# Side-chain swaps in a nanobody against a SirA-like protein

The target, a SirA-like protein from Bacillota: MVKKIDARGFSCPQPVLMSKKGLEESPNGIEVLVDNHAACQNIKRFMENAGYEVYIKEIDDEFIIGCGK

The starting nanobody, numbered sequentially rather than by an antibody scheme: EVQLVESGGGLVQPGGSLRLSCAASGFDDVILRDYWVRQAPGKGLEWVSEIRGAGDRKKYPDSVKGRFTISRDNAKNTLYLQMNSLRPEDTAVYYCAKLEWLGFDNYVDYRGQGTLVTVSS

The two are predicted to dock like this:
């Protein structure tokens, strides 16, 4: 089961910090919802640097960034 | 159990106003969109309003823009549609709806049972 995190409405760097905490709680992977491209790219970079495979889905102006092993 | 219950419909004269309410219960916290659709007699569904995210992005088609206003009260878990300057062509059953994200590629649309709005002299 993949942990879901709703990080919409937060300014930098909060979405990355929420993603880091989420991965500590769910090391097999998480999915994070954000409302801007910068947050999406910052989370992607964090997840890749942590060694995960990353996928991104864009829904209008919102993004879901997920990772797993 | 998921429920969406619309209220506030009725008979109103052209130029009048109505405020529709939608009480929601049983949902997770991850809703991608809240929206209203309507179905006029003998026609298909038409989107008439949408609100997203933190409530900072609202969208309307040209047919209702400037007359309808969507809003949401998160504390009461209630969605509203303020309809002003009503016209006979606004006559329809109005449904509230929510797009829920269940994870990965899984999304579910929920729609209530509707409330009838009749605009007539």
């Amino acid at each position: 089961m993949v942990k879901k995190i709703d990080a919409r409405g937060f300014s930098c760097p909060q979405p990355v910090l929420m993603s880091k905490k989420g991965l500590e709680e769910s090391p097999n992977g998480i999915e994070v919802l954000v409302d801007n491209h910068a947050a999406c790219q910052n989370i992607k970079r964090f997840m890749e640097n942590a060694g995960y495979e990353v996928y991104i889905k864009e829904i209008d102006d919102e993004f879901i960034i997920g990772c797993g092993k | 159990e998921v429920q969406l219950v619309e209220s506030g419909g009725g008979l109103v004269q052209p130029g009048g106003s109505l405020r529709l309410s939608c009480a929601a219960s049983g949902f997770d916290d991850v809703i991608l969109r809240d929206y209203w659709v309507r179905q006029a007699p003998g026609k298909g569904l038409e989107w008439v309003s949408e609100i997203r995210g933190a409530g900072d992005r609202k969208k309307y088609p040209d047919s209702v823009k400037g007359r309808f206003t969507i809003s949401r009260d998160n504390a009461k878990n209630t969605l509203y549609l303020q309809m002003n300057s009503l016209r006979p062509e606004d006559t329809a059953v109005y449904y509230c709806a929510k797009l829920e994200w269940l994870g990965f590629d899984n999304y579910v649309d929920y729609r209530g049972q509707g409330t009838l709005v009749t605009v007539s002299s």

All structures and binding outcomes here were predicted by computation, not measured.

## Design 1: L102I

The predicted consequence of L102I was preserved binding. Leucine at this CDR3 position only grazed target K4, as did its isomer isoleucine, although binder D105 newly rested against target K57. The starting nanobody remained the template, the best design so far and the basis for the next swap.

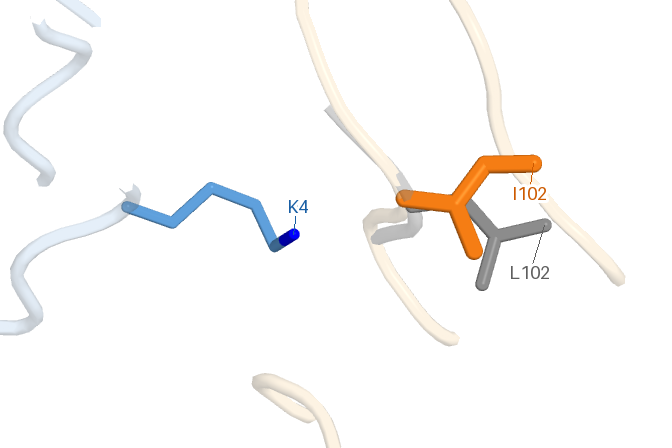
L102I beside target K4, with the old side chain gray, the new one orange and target residues blue. Here and below, any dashes link polar atoms that lie close in one sampled model; the discussion ignores those that don't recur across predictions.

## Design 2: D28E+D29N

If the binder took on D28E+D29N, its engagement was expected to be preserved. In CDR1, neither aspartate had a stable contact, nor did E28. N29 lay against target K4 and hydrogen-bonded to it, and binder R57 gained a salt bridge to target E62. These additions brought no clear benefit, and the template stayed.

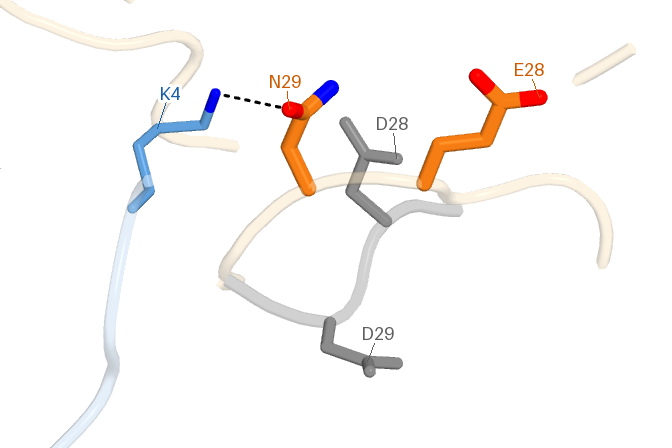
D28E+D29N near target K4, with the old binder overlaid on the new pose.

## Design 3: D28N

Taken on its own, D28N appeared binding-neutral in the model and was not kept. Neither side chain held on to the target, which probably explains why removing the charge mattered little.

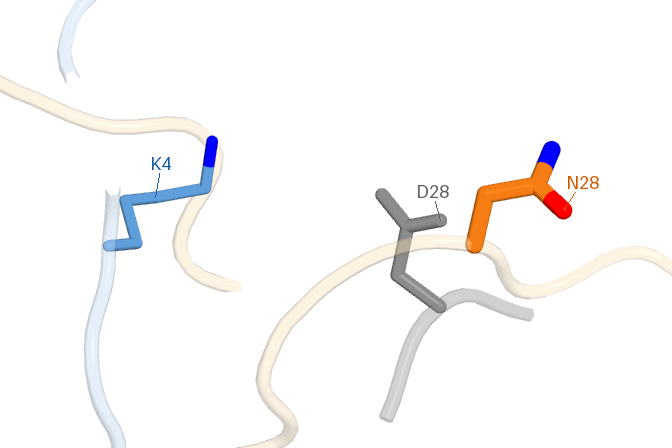
D28N, shown with target K4.

## Design 4: R57K+W101H

As a result of R57K+W101H, predicted affinity decreased, and the pair was dropped. R57 in CDR2 had hydrogen-bonded to the backbone of target D35, while W101 in CDR3 had covered target K4, E31, L33 and I64. The smaller, more polar histidine may have covered those strand residues poorly, but the new complex could not be placed reliably, and neither swap was tested alone.

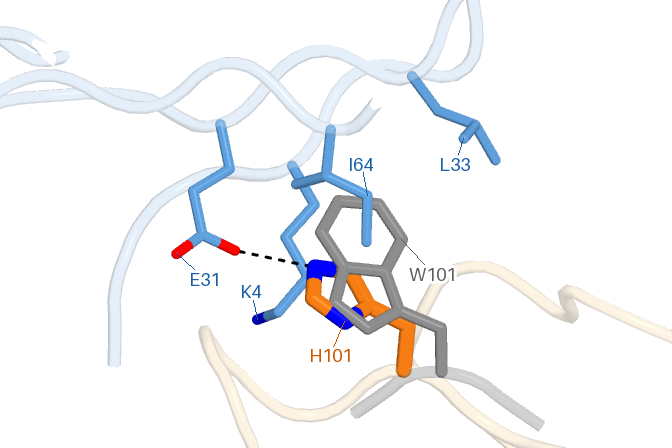
W101H with target K4, E31, L33 and I64.

## Design 5: A54P

Following A54P, computed affinity increased relative to the template. Alanine had no lasting contact, whereas proline nestled against the target loop at R8 and G9. An unfavorable approach between binder E50 and target D60, both negative, also disappeared. Proline's ring adds nonpolar surface and restricts the backbone, and either could have helped CDR2 fit. A54P entered the template.

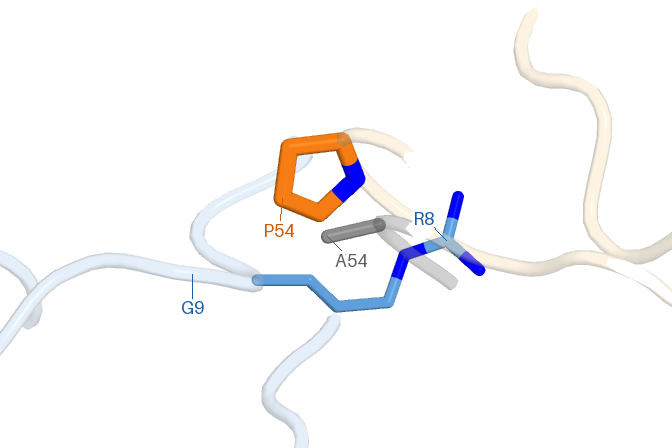
A54P with target R8 and G9.

## Design 6: V30I+R33K

Next came V30I+R33K, which tended to improve modelled binding. V30 had touched target D6, and the longer isoleucine reached target K4 as well. R33 had formed salt bridges to target D60 and E62 but sat near the positive target R8; K33 had no stable contact in this model.

Binder R52 and R57 both picked up target E62, while R52 released target D61. Better packing and less repulsion are both plausible causes. The two swaps were carried forward together.

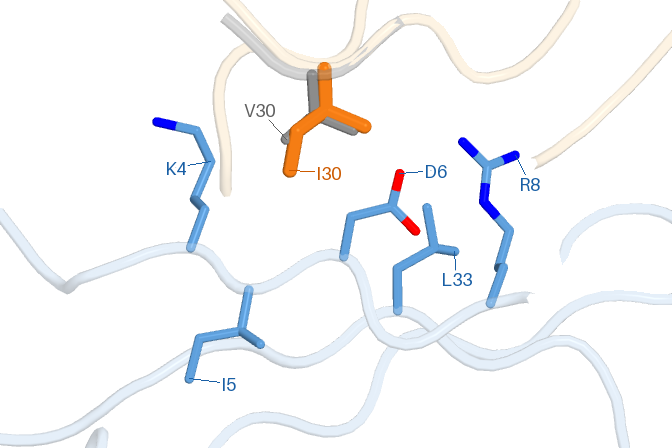
V30I with target K4, I5, D6, R8 and L33.

## Design 7: I30L+I31T

The predicted consequence of I30L+I31T was greatly weakened binding. L30 kept target D6 but lost K4, while T31 retained the backbone hydrogen bond to target R8. Binder R52 moved from target D60 to D35, and P54 lost target G9. Altered branching at 30 or added polarity at 31 may have unsettled the fit. Neither swap was kept.

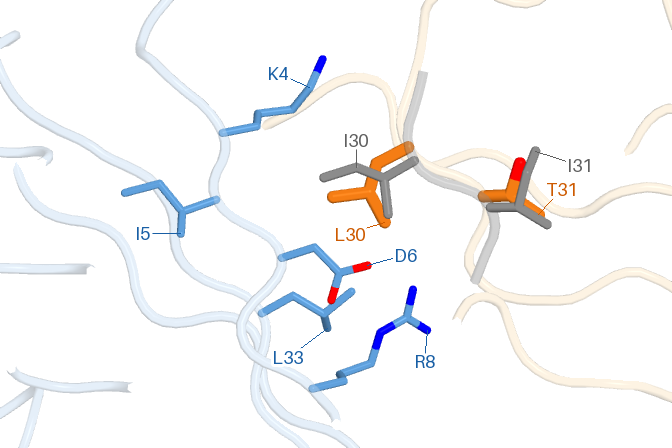
I30L+I31T with target K4, I5, D6, R8 and L33.

## Design 8: D29Y+L32W

If the binder took on D29Y+L32W, its engagement was expected to be severely impaired. Y29 still lay against target K4 but could not replace aspartate's salt bridge. W32 kept leucine's contacts with target R8 and L33 and added I59, E62 and I64, including a hydrogen bond to E62.

Binder R52 again traded target D60 for D35, and P54 lost target G9. The bulky indole may have gained its contacts at the expense of CDR2. The template stood.

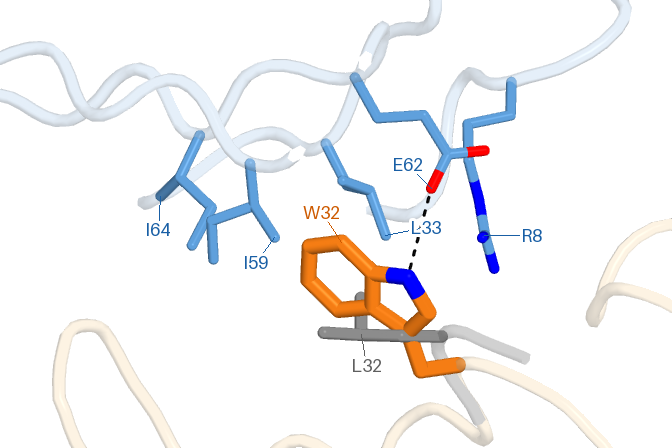
L32W with target R8, L33, I59, E62 and I64.

## Design 9: L32Y+K33R

Taken as a pair, L32Y+K33R appeared to disfavor modelled binding strongly and was discarded. Y32 kept target R8 and L33 and added I59, while neither residue at 33 had a steady partner. Elsewhere, binder I30 gained target I5 and F104 lost target V2. These modest changes hardly explain the drop, though a second setback with an aromatic at 32 suggested limited room there.

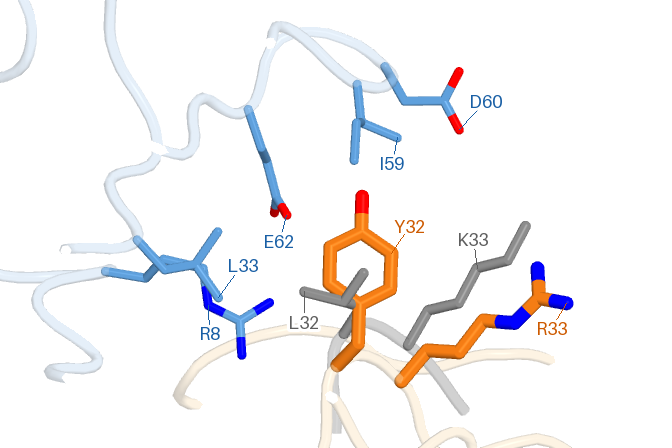
L32Y+K33R with target R8, L33, I59, D60 and E62.

## Design 10: L102N+D105S

As a result of L102N+D105S, computed affinity decreased, leaving the template unchanged. N102, like leucine, only brushed target K4. Serine gave up the salt bridge from D105 to target K57, and new contacts from binder Y107 to target K57 and I64 apparently did not compensate. The lost charge pair is one possible cause, and polarity at 102 another.

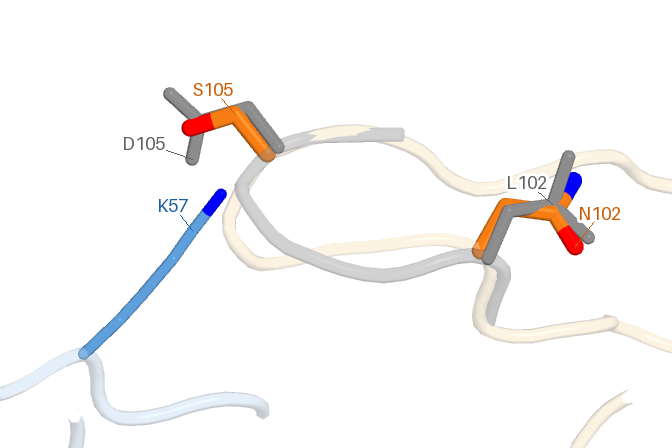
L102N+D105S with target K57.

## Design 11: G103S+Y107L

Following G103S+Y107L, predicted affinity rose above the template's. G103 had skimmed target K4 and E31, and serine skimmed only E31. L107 rested on target I59, as tyrosine had.

Nearby, binder W101 gained packing against target I5 and a hydrogen bond to target E31. A resettled CDR3 may thus have outweighed the loss of the D105 salt bridge and of contacts with target G9 and V2. Both swaps joined the template.

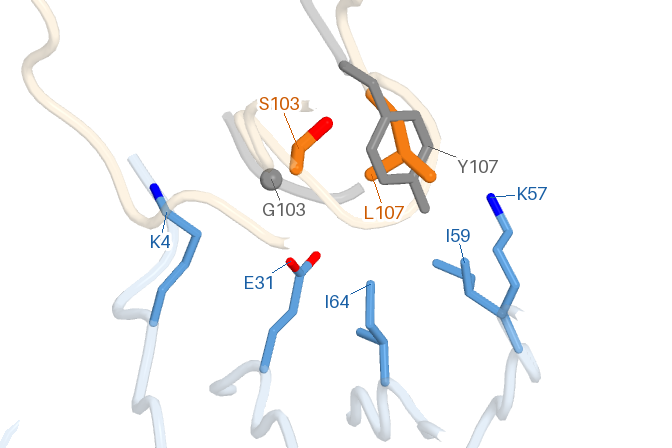
G103S+Y107L with target K4, E31, K57, I59 and I64.

## Design 12: D29G

Then came D29G, which tended to leave predicted binding alone. In this template, D29 lay against target K4 and formed a salt bridge with it, whereas glycine made no stable contact. The bridge therefore seemed dispensable, perhaps because pairing charges barely repays the cost of removing their water. D29 was retained.

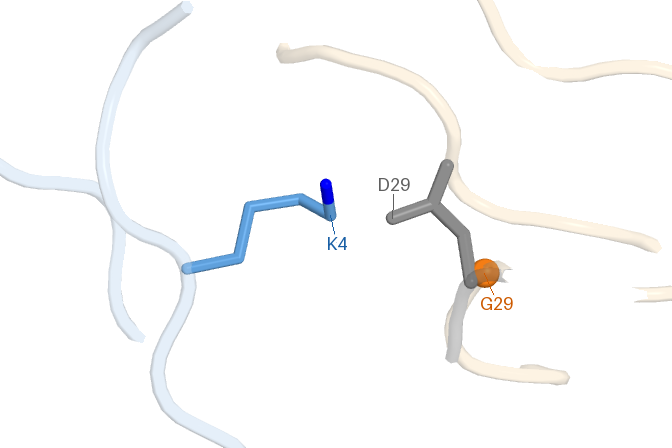
D29G with target K4.

## Design 13: I30F+L107D

The computed consequence of I30F+L107D was weakened binding. F30 kept target K4 but lost D6, and D107 exchanged nonpolar contact with target I59 for a salt bridge to target K57. Binder D29 lost its salt bridge, and R52 drew near the like-charged target R8. The new charge pair seemingly could not offset these costs, and both swaps were dropped.

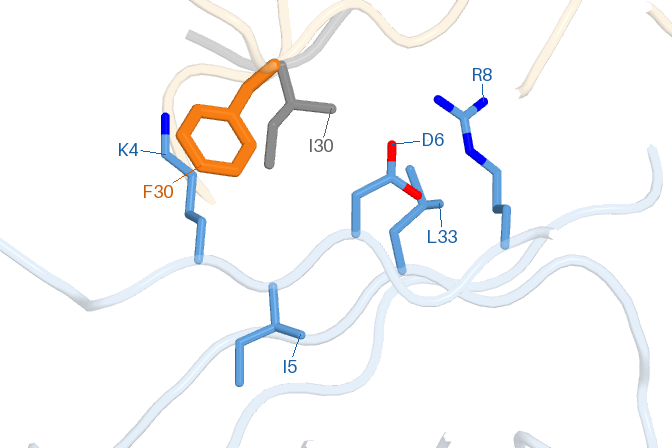
I30F with target K4, I5, D6, R8 and L33.

## Design 14: L102I+L107Y

If the binder took on L102I+L107Y, its engagement was expected to hold. I102 kept the backbone hydrogen bond that L102 now made to target K4. Y107 retained target I59 and added I64 and a hydrogen bond to K57, but binder W101 lost its gains from design 11. These changes may have cancelled out, and the template stayed.

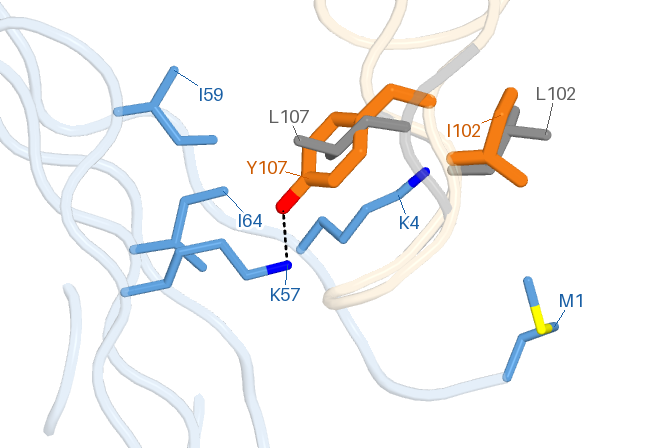
L102I+L107Y with target M1, K4, K57, I59 and I64.

## Design 15: I31L

Taken on its own, I31L appeared neutral for predicted binding and was not adopted. Both residues hydrogen-bonded to target R8 through the backbone, which a side-chain swap can leave intact. Binder R52 shifted from target D60 to D35 without evident penalty, so that shift alone probably did not explain designs 7 and 8.

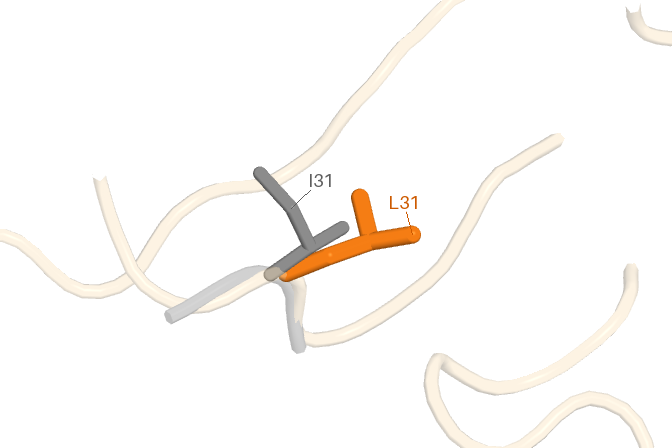
I31L, with no target residue close enough to be drawn.

## Design 16: F104Y+L107W

As a result of F104Y+L107W, modelled affinity fell sharply. F104 had lain against target Y55, I56, K57 and I64, with backbone hydrogen bonds to target E31 and K57. Tyrosine gained a bond to the backbone of target I56 but lost I64 and the bond to K57. W107 kept target I59 and added K57, while binder W101 lost target I5. The two larger side chains may have crowded this surface, and neither was kept.

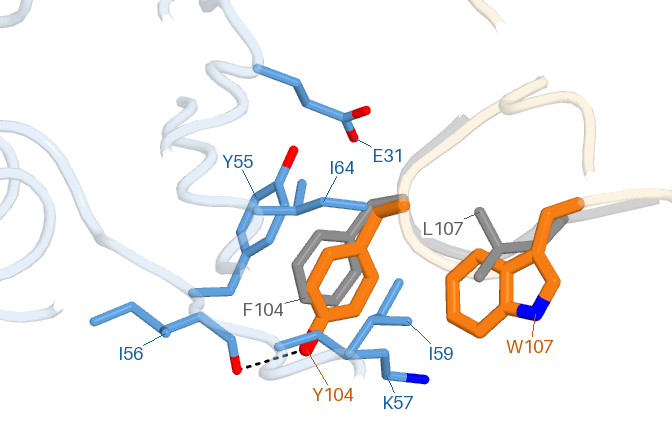
F104Y+L107W with target E31, Y55, I56, K57, I59 and I64.

## Design 17: F104N

Following F104N, predicted affinity dropped far below the template's. Asparagine merely grazed target V2 and E31, losing phenylalanine's packing and backbone hydrogen bonds. This single swap suggested that the ring both covered the target strands and held the binder backbone in place for bonding. F104 stayed.

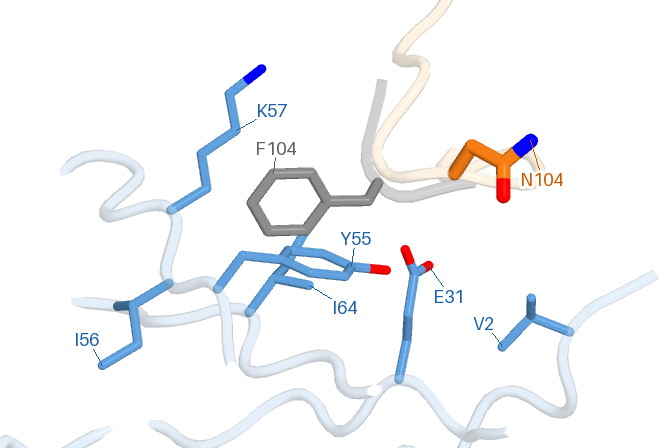
F104N with target V2, E31, Y55, I56, K57 and I64.

## Design 18: R57S+S103R

Next came R57S+S103R, which tended to leave computed binding unchanged. Serine lost the salt bridges from R57 to target D61 and E62. R103 reached target V2 and formed a salt bridge with target E31, which S103 had only skimmed. A loss in CDR2 may have balanced a gain in CDR3, or both may have mattered little. The pair was not kept.

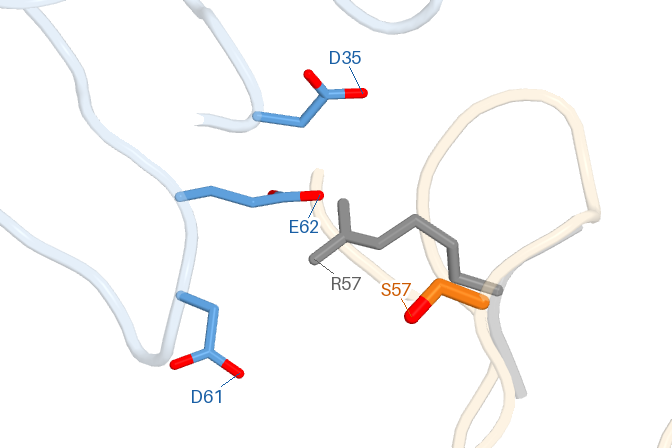
R57S with target D35, D61 and E62.

## The final template: V30I+R33K+A54P+G103S+Y107L

Design 11 was the best overall. It was predicted to bind far better than the starting nanobody, with moderate confidence in its modelled interface.

Its sequence: EVQLVESGGGLVQPGGSLRLSCAASGFDDIILKDYWVRQAPGKGLEWVSEIRGPGDRKKYPDSVKGRFTISRDNAKNTLYLQMNSLRPEDTAVYYCAKLEWLSFDNLVDYRGQGTLVTVSS

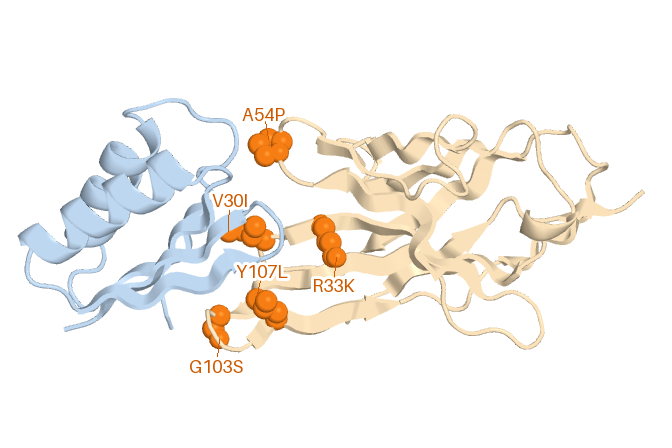
The whole final complex, with the target pale blue, the binder pale orange and side chains that differ from the start as orange spheres.

## What this target wants from a binder

The predictions favored aromatic CDR3 side chains across the target's strands: W101 over target K4, I5, E31 to L33 and I64, and F104 over target Y55 to K57 and I64. The case for F104 was clearest, because it was swapped alone. Serine at 103 was favored together with leucine at 107, although tyrosine also suited the contact with target I59.

In CDR1, the predictions favored medium aliphatic residues: isoleucine at 30 against target K4 and D6, isoleucine or leucine at 31, and leucine at 32 against target L33. In CDR2, they favored proline at 54 beside target R8. The positive binder residues K33, R52, R57 and K59 met the target's acidic D60 to E62 stretch in the final model, though not every salt bridge seemed necessary.

The predictions disfavored asparagine at 104. They also disfavored designs with aromatics at 30 or 32, added bulk at 104 and 107, or more polar residues at 31, 101, 102 or 107, though those warnings came from paired swaps. Extra contacts alone did not reliably improve predicted binding; preserving the existing nonpolar fit appeared to matter more.